Sequence changes in a minibinder modelled against an NADPH-dependent FMN reductase

The target was an NADPH-dependent FMN reductase from Bacillaceae.

Target sequence: MRVLGIIGTTTGTKTKLTMNYINNLLLKQFSKSNIEIIDLSELNISYSDGRNYIDYVGDTRYVAELIMSADIIIIGTSIFQASIPGVLKNVFDLLPSNAFYGKIVGTYITAGTSKHFLVIEQQLKPILSFMQAAIVPTYVFIENQDFFNNKIISSDVLTRLDKMVEEIAQIIKYQYAFDDDNKKRVVHKD

Starting binder sequence: HKANENDEELLMVLFQRLFGQYPAYEKRRAAVKKIVSDGKREGLTVEEVIKRLKRAKRRVKAAQ

The two are predicted to dock like this:
């Protein structure tokens, strides 16, 4: 199982702090060698011009190939102009329309105000659903007041982050239980 | 242990992942949700619900 964490913003200290917390949770469930975290602010990604992602080079192709090869993706982002940042939307624009099929996708947003609490449900999830993601039910909305001294201090936020990662692990456990019968019966492959 | 509302949600996510591109997915999703809902109401464990889902998958596969 390949796990990809995406820090999907260009100005997101709190988004990165949250991904670091999530990475610690992921290390309890997955091998470190199967976890990769990327920060879009550290990459030089071309604007999409409608080409297949394999025709790009550099960081653009690198990010697209990481997404295409992942089984589990955690997308964290911030709010720019009442929506997801343009850099994150552009990453989606680089990919095939079915790029998230067969992937378990968890989401969180960091925001300066509670006015944006619907961005996950009304903007991010519709894109991911169109692209065929299996979206983790628990998502996390995190505000500036949930942080103190570069740490998440809200017990509600921490509980929801824990639940999101636990849900991912539980979906995988259920898939294993569902497939176990197929692995034991060669005839079932008919 | 007994299936709860969270287990129902997670089983539906699993089915989206495995079967979301198949023809008639929306009809299959409704049938799967009914099986999971019924099992939850009956007090079944998640393992017992999964066994019901496996039987339903086999019947659809055999009818092809």
């Amino acid at each position: 199982m390949r796990v990809l964490g995406i820090i999907g913003t260009t100005t997101g200290t709190k988004t990165k702090l949250t991904m670091n917390y999530i990475n610690n949770l992921l290390l309890k469930q997955f091998s470190k060698s199967n976890i990769e975290i990327i920060d879009l602010s550290e990459l030089n990604i071309s604007y999409s011009d409608g080409r297949n992602y394999i025709d790009y080079v550099g960081d653009t192709r690198y990010v697209a190939e990481l997404i295409m090869s992942a089984d589990i993706i955690i997308i964290g982002t911030s709010i720019f102009q009442a929506s997801i940042p343009g850099v994150l939307k552009n990453v989606f624009d680089l990919l095939p329309s079915n790029a998230f099929y067969g992937k378990i996708v968890g989401t969180y947003i960091t925001a300066g105000t509670s006015k944006h609490f619907l961005v996950i449900e009304q903007q991010l999830k519709p894109i991911l659903s169109f692209m065929q993601a299996a979206i983790v039910p628990t998502y996390v909305f995190i505000e500036n007041q949930d942080f103190f001294n570069n740490k998440i201090i809200s017990s509600d936020v921490l509980t929801r982050l824990d639940k999101m990662v636990e849900e991912i692990a539980q979906i995988i456990k259920y898939q294993y239980a569902f497939d176990d019968d197929n692995k034991k019966r060669v005839v079932h492959k008919d | 242990h007994k299936a709860n509302e969270n287990d129902e949600e997670l089983l539906m996510v699993l089915f989206q992942r495995l079967f979301g591109q198949y023809p008639a997915y929306e009809k299959r999703r409704a049938a799967v949700k009914k099986i999971v809902s019924d099992g939850k109401r009956e007090g079944l464990t998640v393992e017992e619900v999964i066994k019901r889902l496996k039987r339903a998958k086999r019947r659809v596969k055999a009818a092809q």

All structures and binding outcomes described here were predicted computationally, not measured.

The first design carried Leu18Tyr in helix 1, where the leucine lay against the target's Gln175 and Phe178 and made a backbone hydrogen bond to its Tyr101. It ranked worse than the starting binder, which remained the running best. Tyrosine kept these contacts and added a hydrogen bond to target Asp179, so the contacts do not explain the loss.

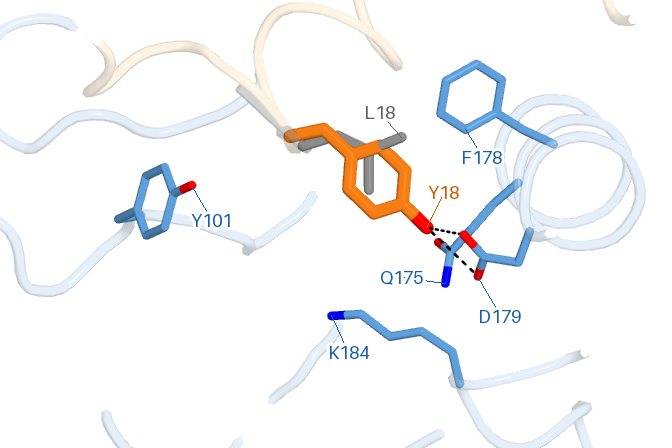
Leu18Tyr near target Tyr101, Gln175, Phe178 and Asp179, with the old side chain gray, the new one orange and target residues blue. Each close-up shows one of several predicted models, with close polar atoms joined by dashes; the description keeps to bonds found in a majority of the models.

Leu11Ala shortened a helix 1 residue that rested on the target's Tyr174. The design ranked far worse, and the binder could not be placed reliably. Alanine was probably too small to cover the aromatic ring.

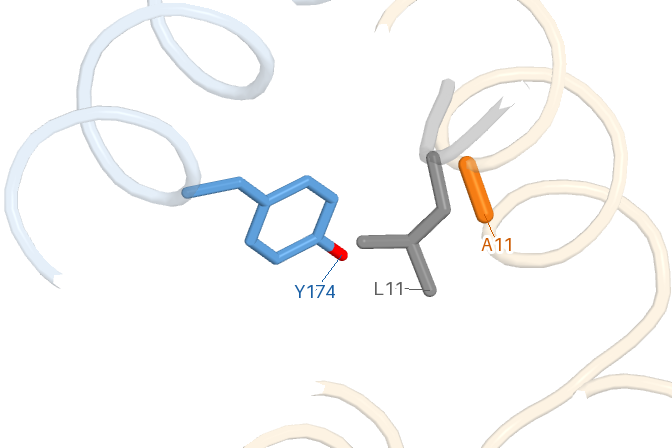
Leu11Ala beside target Tyr174.

Glu9Ser replaced a helix 1 glutamate lying against target Pro137. The change was predicted to be neutral and was not kept. Serine only grazed the proline, suggesting that this contact contributed little.

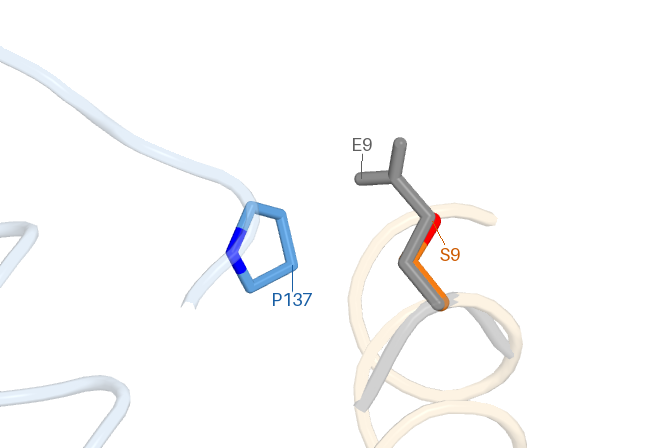
Glu9Ser beside target Pro137.

Asp7Glu + Glu9Arg + Arg17Met altered helix 1. Asp7 had hydrogen-bonded to the target's Tyr174, and Glu9 had touched Pro137. Arg17 had contacted target Gly102, Ile104 and Ala134, with hydrogen bonds to the Gly102 backbone and Gln175. The modelled interaction got weaker. Glu7 and Arg9 hardly reached their partners, while Met17 stayed in place without hydrogen bonding. The lost polar contacts may have mattered, but no change was isolated.

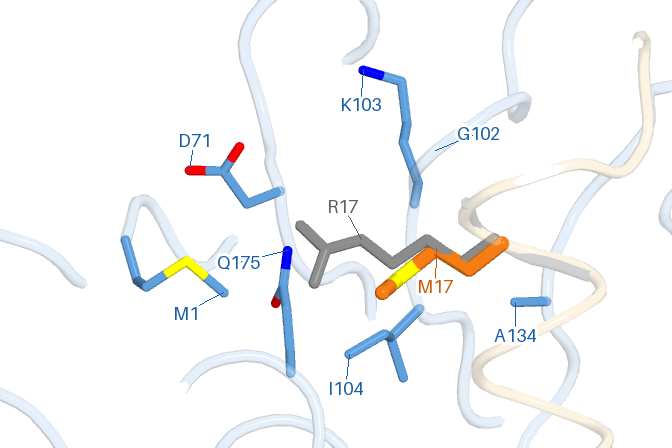
Arg17Met among target Gly102, Ile104, Ala134 and Gln175.

Arg17Tyr + Gly20Glu + Arg58Met changed the same arginine, a loop glycine that brushed target Tyr101, and a helix 3 arginine salt-bridged to target Asp181 but close to Arg185. The combination was predicted to diminish binding. Glu20 met Tyr101, but Tyr17 lacked the arginine's hydrogen bonds and Met58 had no stable partner. Binder Leu18 and Gln21 also lost hydrogen bonds, so several causes were possible.

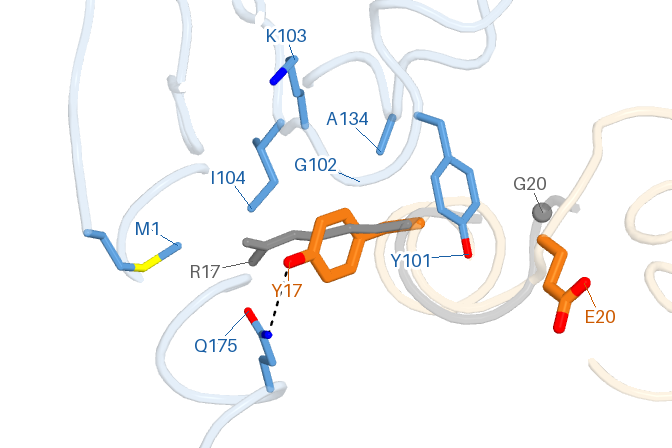
Arg17Tyr + Gly20Glu with target Tyr101, Gly102, Lys103 and Ile104.

Next came Leu14Asn + Lys54Asp + Lys57Arg. Leu14, in helix 1, had sat against the target's Ile171, Tyr174 and Gln175. Both helix 3 lysines had touched target Phe178, and Lys54 had hydrogen-bonded to the Ala177 backbone. The result was a large predicted loss, with no dependable binding arrangement. A polar residue in a hydrophobic patch and a negative charge near the target's aspartates were both plausible causes.

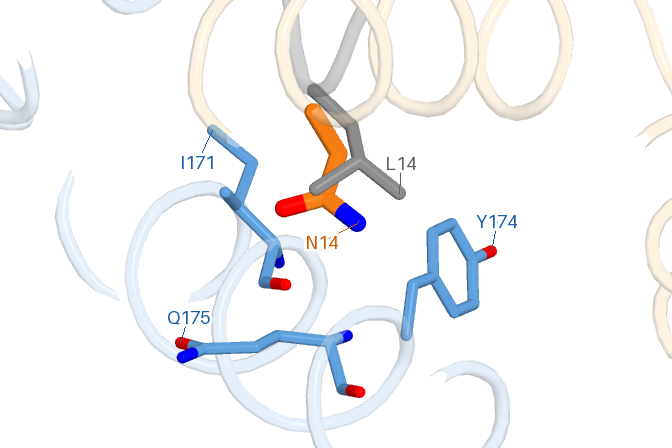
Leu14Asn with target Ile171, Tyr174 and Gln175.

Gly20Ala added a methyl group in the loop after helix 1, where glycine had scarcely reached target Tyr101. This design ranked better and became the running best. Alanine settled against the tyrosine, probably adding nonpolar contact while making the loop less flexible.

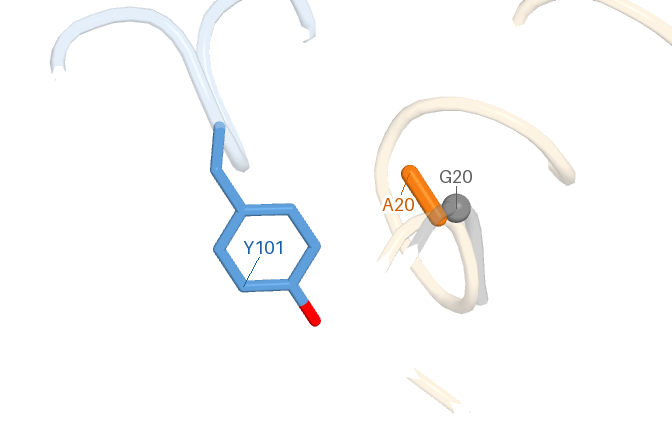
Gly20Ala beside target Tyr101.

Ile50Arg replaced a helix 3 residue in contact with the target's Tyr174, Ala177 and Phe178. It was predicted to be strongly deleterious, and the binder's position became uncertain. A long, charged side chain was presumably ill suited to this nonpolar surface.

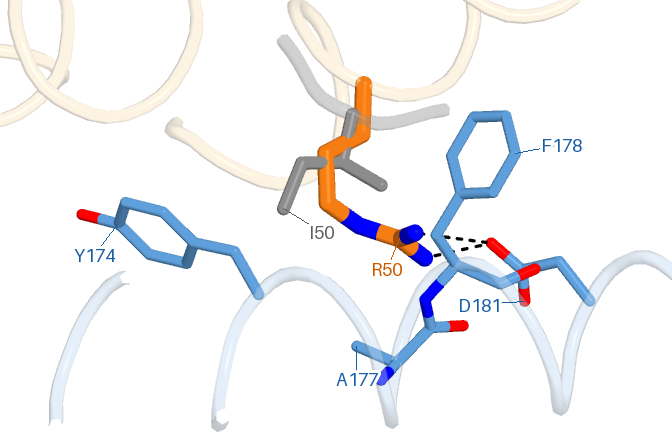
Ile50Arg with target Tyr174, Ala177 and Phe178.

Gln21Gly removed a loop side chain that touched target Tyr101 and hydrogen-bonded to Gln132. The design ranked worse than the running best. Glycine made only marginal contact with either residue, and a hydrogen bond from binder Asn6 to target Glu167 also disappeared. In this background, those losses apparently outweighed a new bond from binder Gln16 to the target's Ala133 backbone.

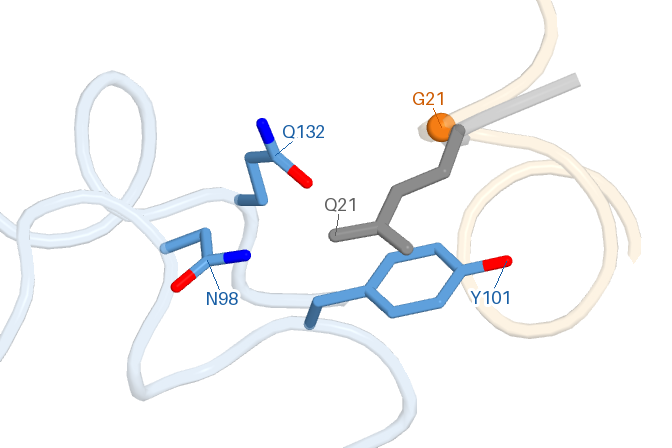
Gln21Gly near target Tyr101 and Gln132.

Lys54Tyr changed a helix 3 lysine that, in the running best, contacted target Phe178, hydrogen-bonded to the Ala177 backbone and formed a salt bridge with Asp180. The modelled interaction got much weaker. Tyrosine touched target Phe178 and Asn182 but made neither polar link, and binder Leu53 lost contact with Phe178. This acidic stretch of the target seemed to favor a positive charge.

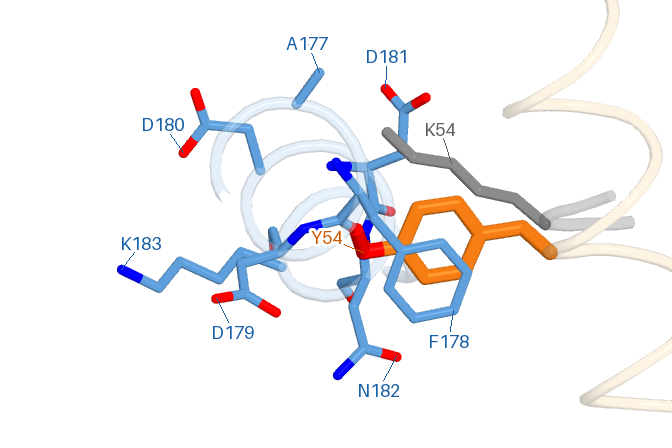
Lys54Tyr with target Ala177, Phe178, Asp180 and Asn182.

Glu9Trp + Leu11Met + Leu53Trp replaced helix 1 residues touching target Pro137 and Tyr174, and a helix 3 leucine touching Phe178. The design ranked far worse and yielded no trustworthy complex. The bulky tryptophans may have crowded the interface, although their effect could not be separated from that of Met11.

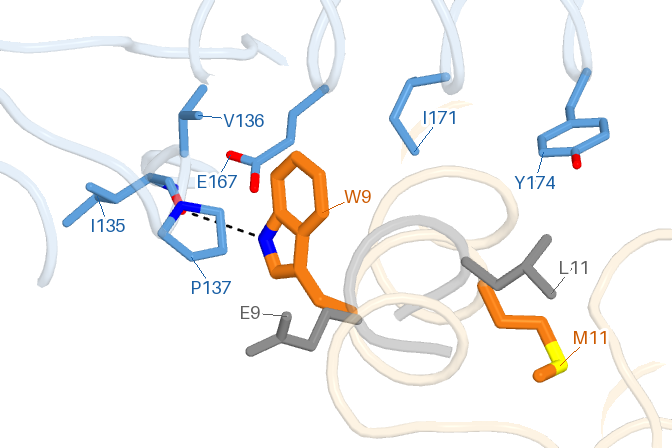
Glu9Trp + Leu11Met near target Pro137 and Tyr174.

Gln21Ile put a branched, nonpolar residue in place of the loop glutamine that contacted target Tyr101 and Gln132. A predicted loss followed. Isoleucine left both partners and only skimmed target Gln175, while the backbone hydrogen bond to Tyr101 passed from binder Leu18 to Phe19. The loop appeared to have shifted after losing its bond to Gln132.

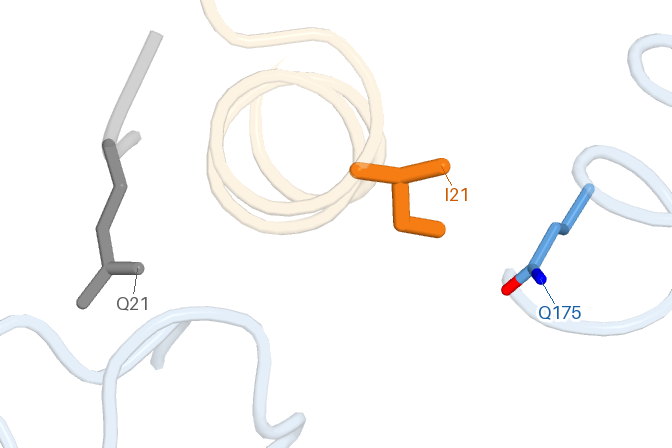
Gln21Ile near target Gln175, with the earlier binder superimposed on the new pose.

Asp7Glu, now made alone, lengthened the helix 1 side chain that hydrogen-bonded to target Tyr174. It was predicted to diminish binding sharply. Glutamate lost that bond, and contacts were rearranged as far away as binder Phe19, which left target Phe178. Since the charge was unchanged, the shorter reach of aspartate was probably what suited this site.

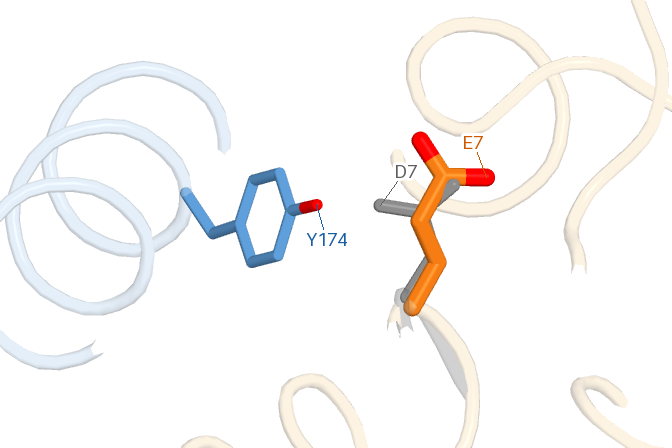
Asp7Glu beside target Tyr174.

Arg17Lys exchanged basic residues in helix 1. In the running best, the arginine touched target Gly102 and Ile104, hydrogen-bonded to the Gly102 backbone and Gln175, and formed a salt bridge with Asp71. The change was predicted to be beneficial and joined Ala20 in the new running best. Lysine gave up the salt bridge but kept the hydrogen bonds, unlike methionine or tyrosine. It also reached target Ala134, and binder Leu18 regained contact with Gln175, suggesting that the slimmer side chain fitted more closely.

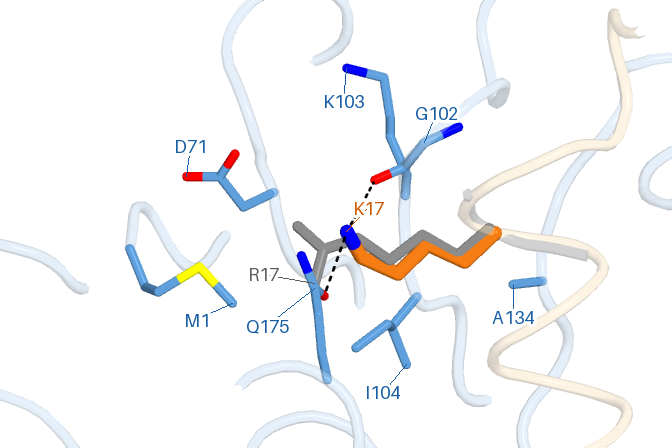
Arg17Lys among target Asp71, Gly102, Ile104, Ala134 and Gln175.

Leu14Phe enlarged the helix 1 residue seated against the target's Ile171, Tyr174 and Gln175. This design ranked far worse. Phenylalanine kept those neighbors and reached Phe178, but binder Lys17 and Leu18 lost their hydrogen bonds to target Gly102 and Tyr101, respectively. The ring may have wedged the end of the helix away from the target.

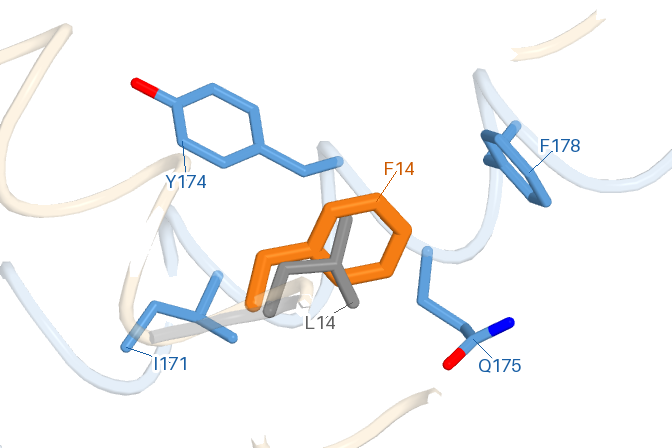
Leu14Phe with target Ile171, Tyr174, Gln175 and Phe178.

Leu11Trp + Gln21Met + Val46Phe changed the residues of helices 1 and 3 that lay against target Tyr174, along with the loop glutamine contacting Tyr101 and Gln132. The set was predicted to be highly deleterious, and no convincing placement emerged. Crowding around Tyr174 and removal of the glutamine's polar group could each have contributed.

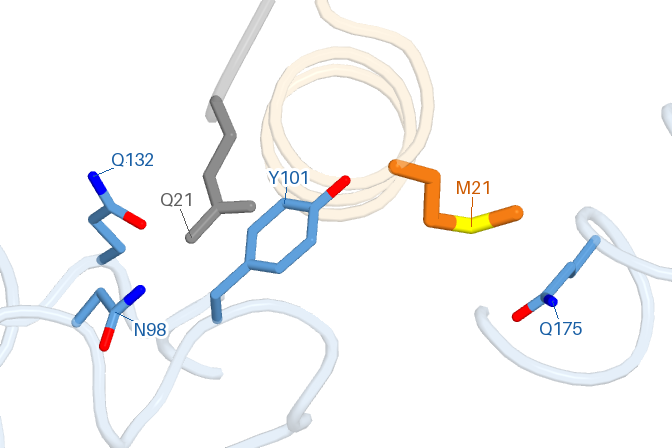
Gln21Met near target Tyr101 and Gln132, with the variant superimposed on the earlier design's pose.

Phe19Val shrank a residue at the end of helix 1 that rested on target Phe178 in the running best. The modelled interaction got weaker. Valine contacted target Tyr101 instead and took over the backbone hydrogen bond from binder Leu18. This shift probably did not compensate for the lost contact between aromatic rings.

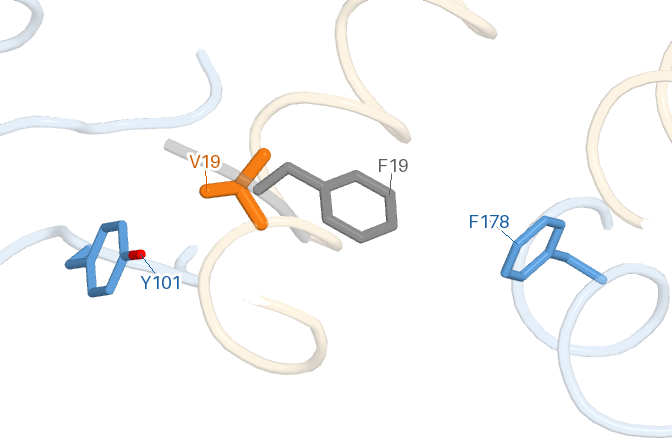
Phe19Val with target Tyr101 and Phe178.

Asn6His + Gln21Gly + Lys61Ile replaced a helix 1 asparagine now only loosely near target Lys163 and Glu167, the loop glutamine contacting Tyr101 and Gln132, and a helix 3 lysine with no lasting target contact. The combination was predicted to boost binding and became the running best. His6 lay against Glu167 and hydrogen-bonded to it, Gly21 had little contact, and Ile61 stayed off the interface. Because Gln21Gly alone had ranked worse in an earlier background, His6 was a plausible source of the gain, but it was never tested separately.

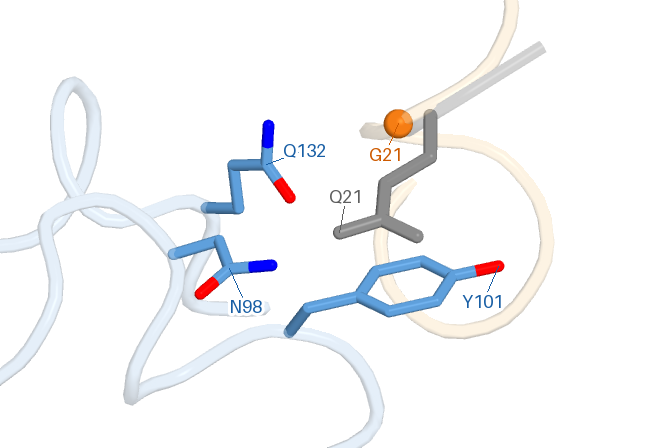
Gln21Gly near target Tyr101 and Gln132.

This last design, carrying Asn6His + Arg17Lys + Gly20Ala + Gln21Gly + Lys61Ile, was the best overall. It ranked far better than the starting binder, and its interface was predicted with confidence.

Final binder sequence: HKANEHDEELLMVLFQKLFAGYPAYEKRRAAVKKIVSDGKREGLTVEEVIKRLKRAKRRVIAAQ

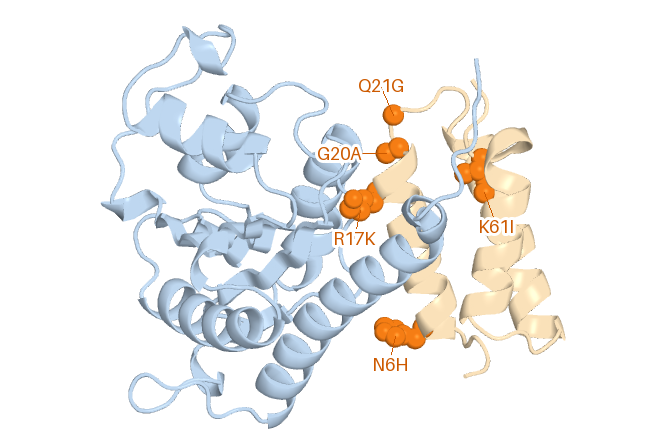
The final complex, with the target pale blue, the binder pale orange and side chains that differ from the start as orange spheres.

Overall, the predictions favored medium-sized aliphatic side chains against the target's Ile171, Tyr174 and Phe178, supplied by binder Leu10, Leu11, Leu14, Leu18, Val46, Ile50 and Leu53, with Phe19 as an aromatic partner for Phe178. Around this patch they favored aspartate at binder position 7 for target Tyr174, lysine at 17 for the Gly102 backbone and Gln175, alanine at 20 against Tyr101, and lysine at 54 near Asp180. Histidine at 6, facing target Glu167, was a less certain preference. Binder position 9 tolerated serine, and Gln21 was dispensable only alongside other changes. The predictions argued against shrinking Leu11 or Phe19, putting aromatic rings at 14, 18 or 54, placing a charge at 50, or lengthening Asp7.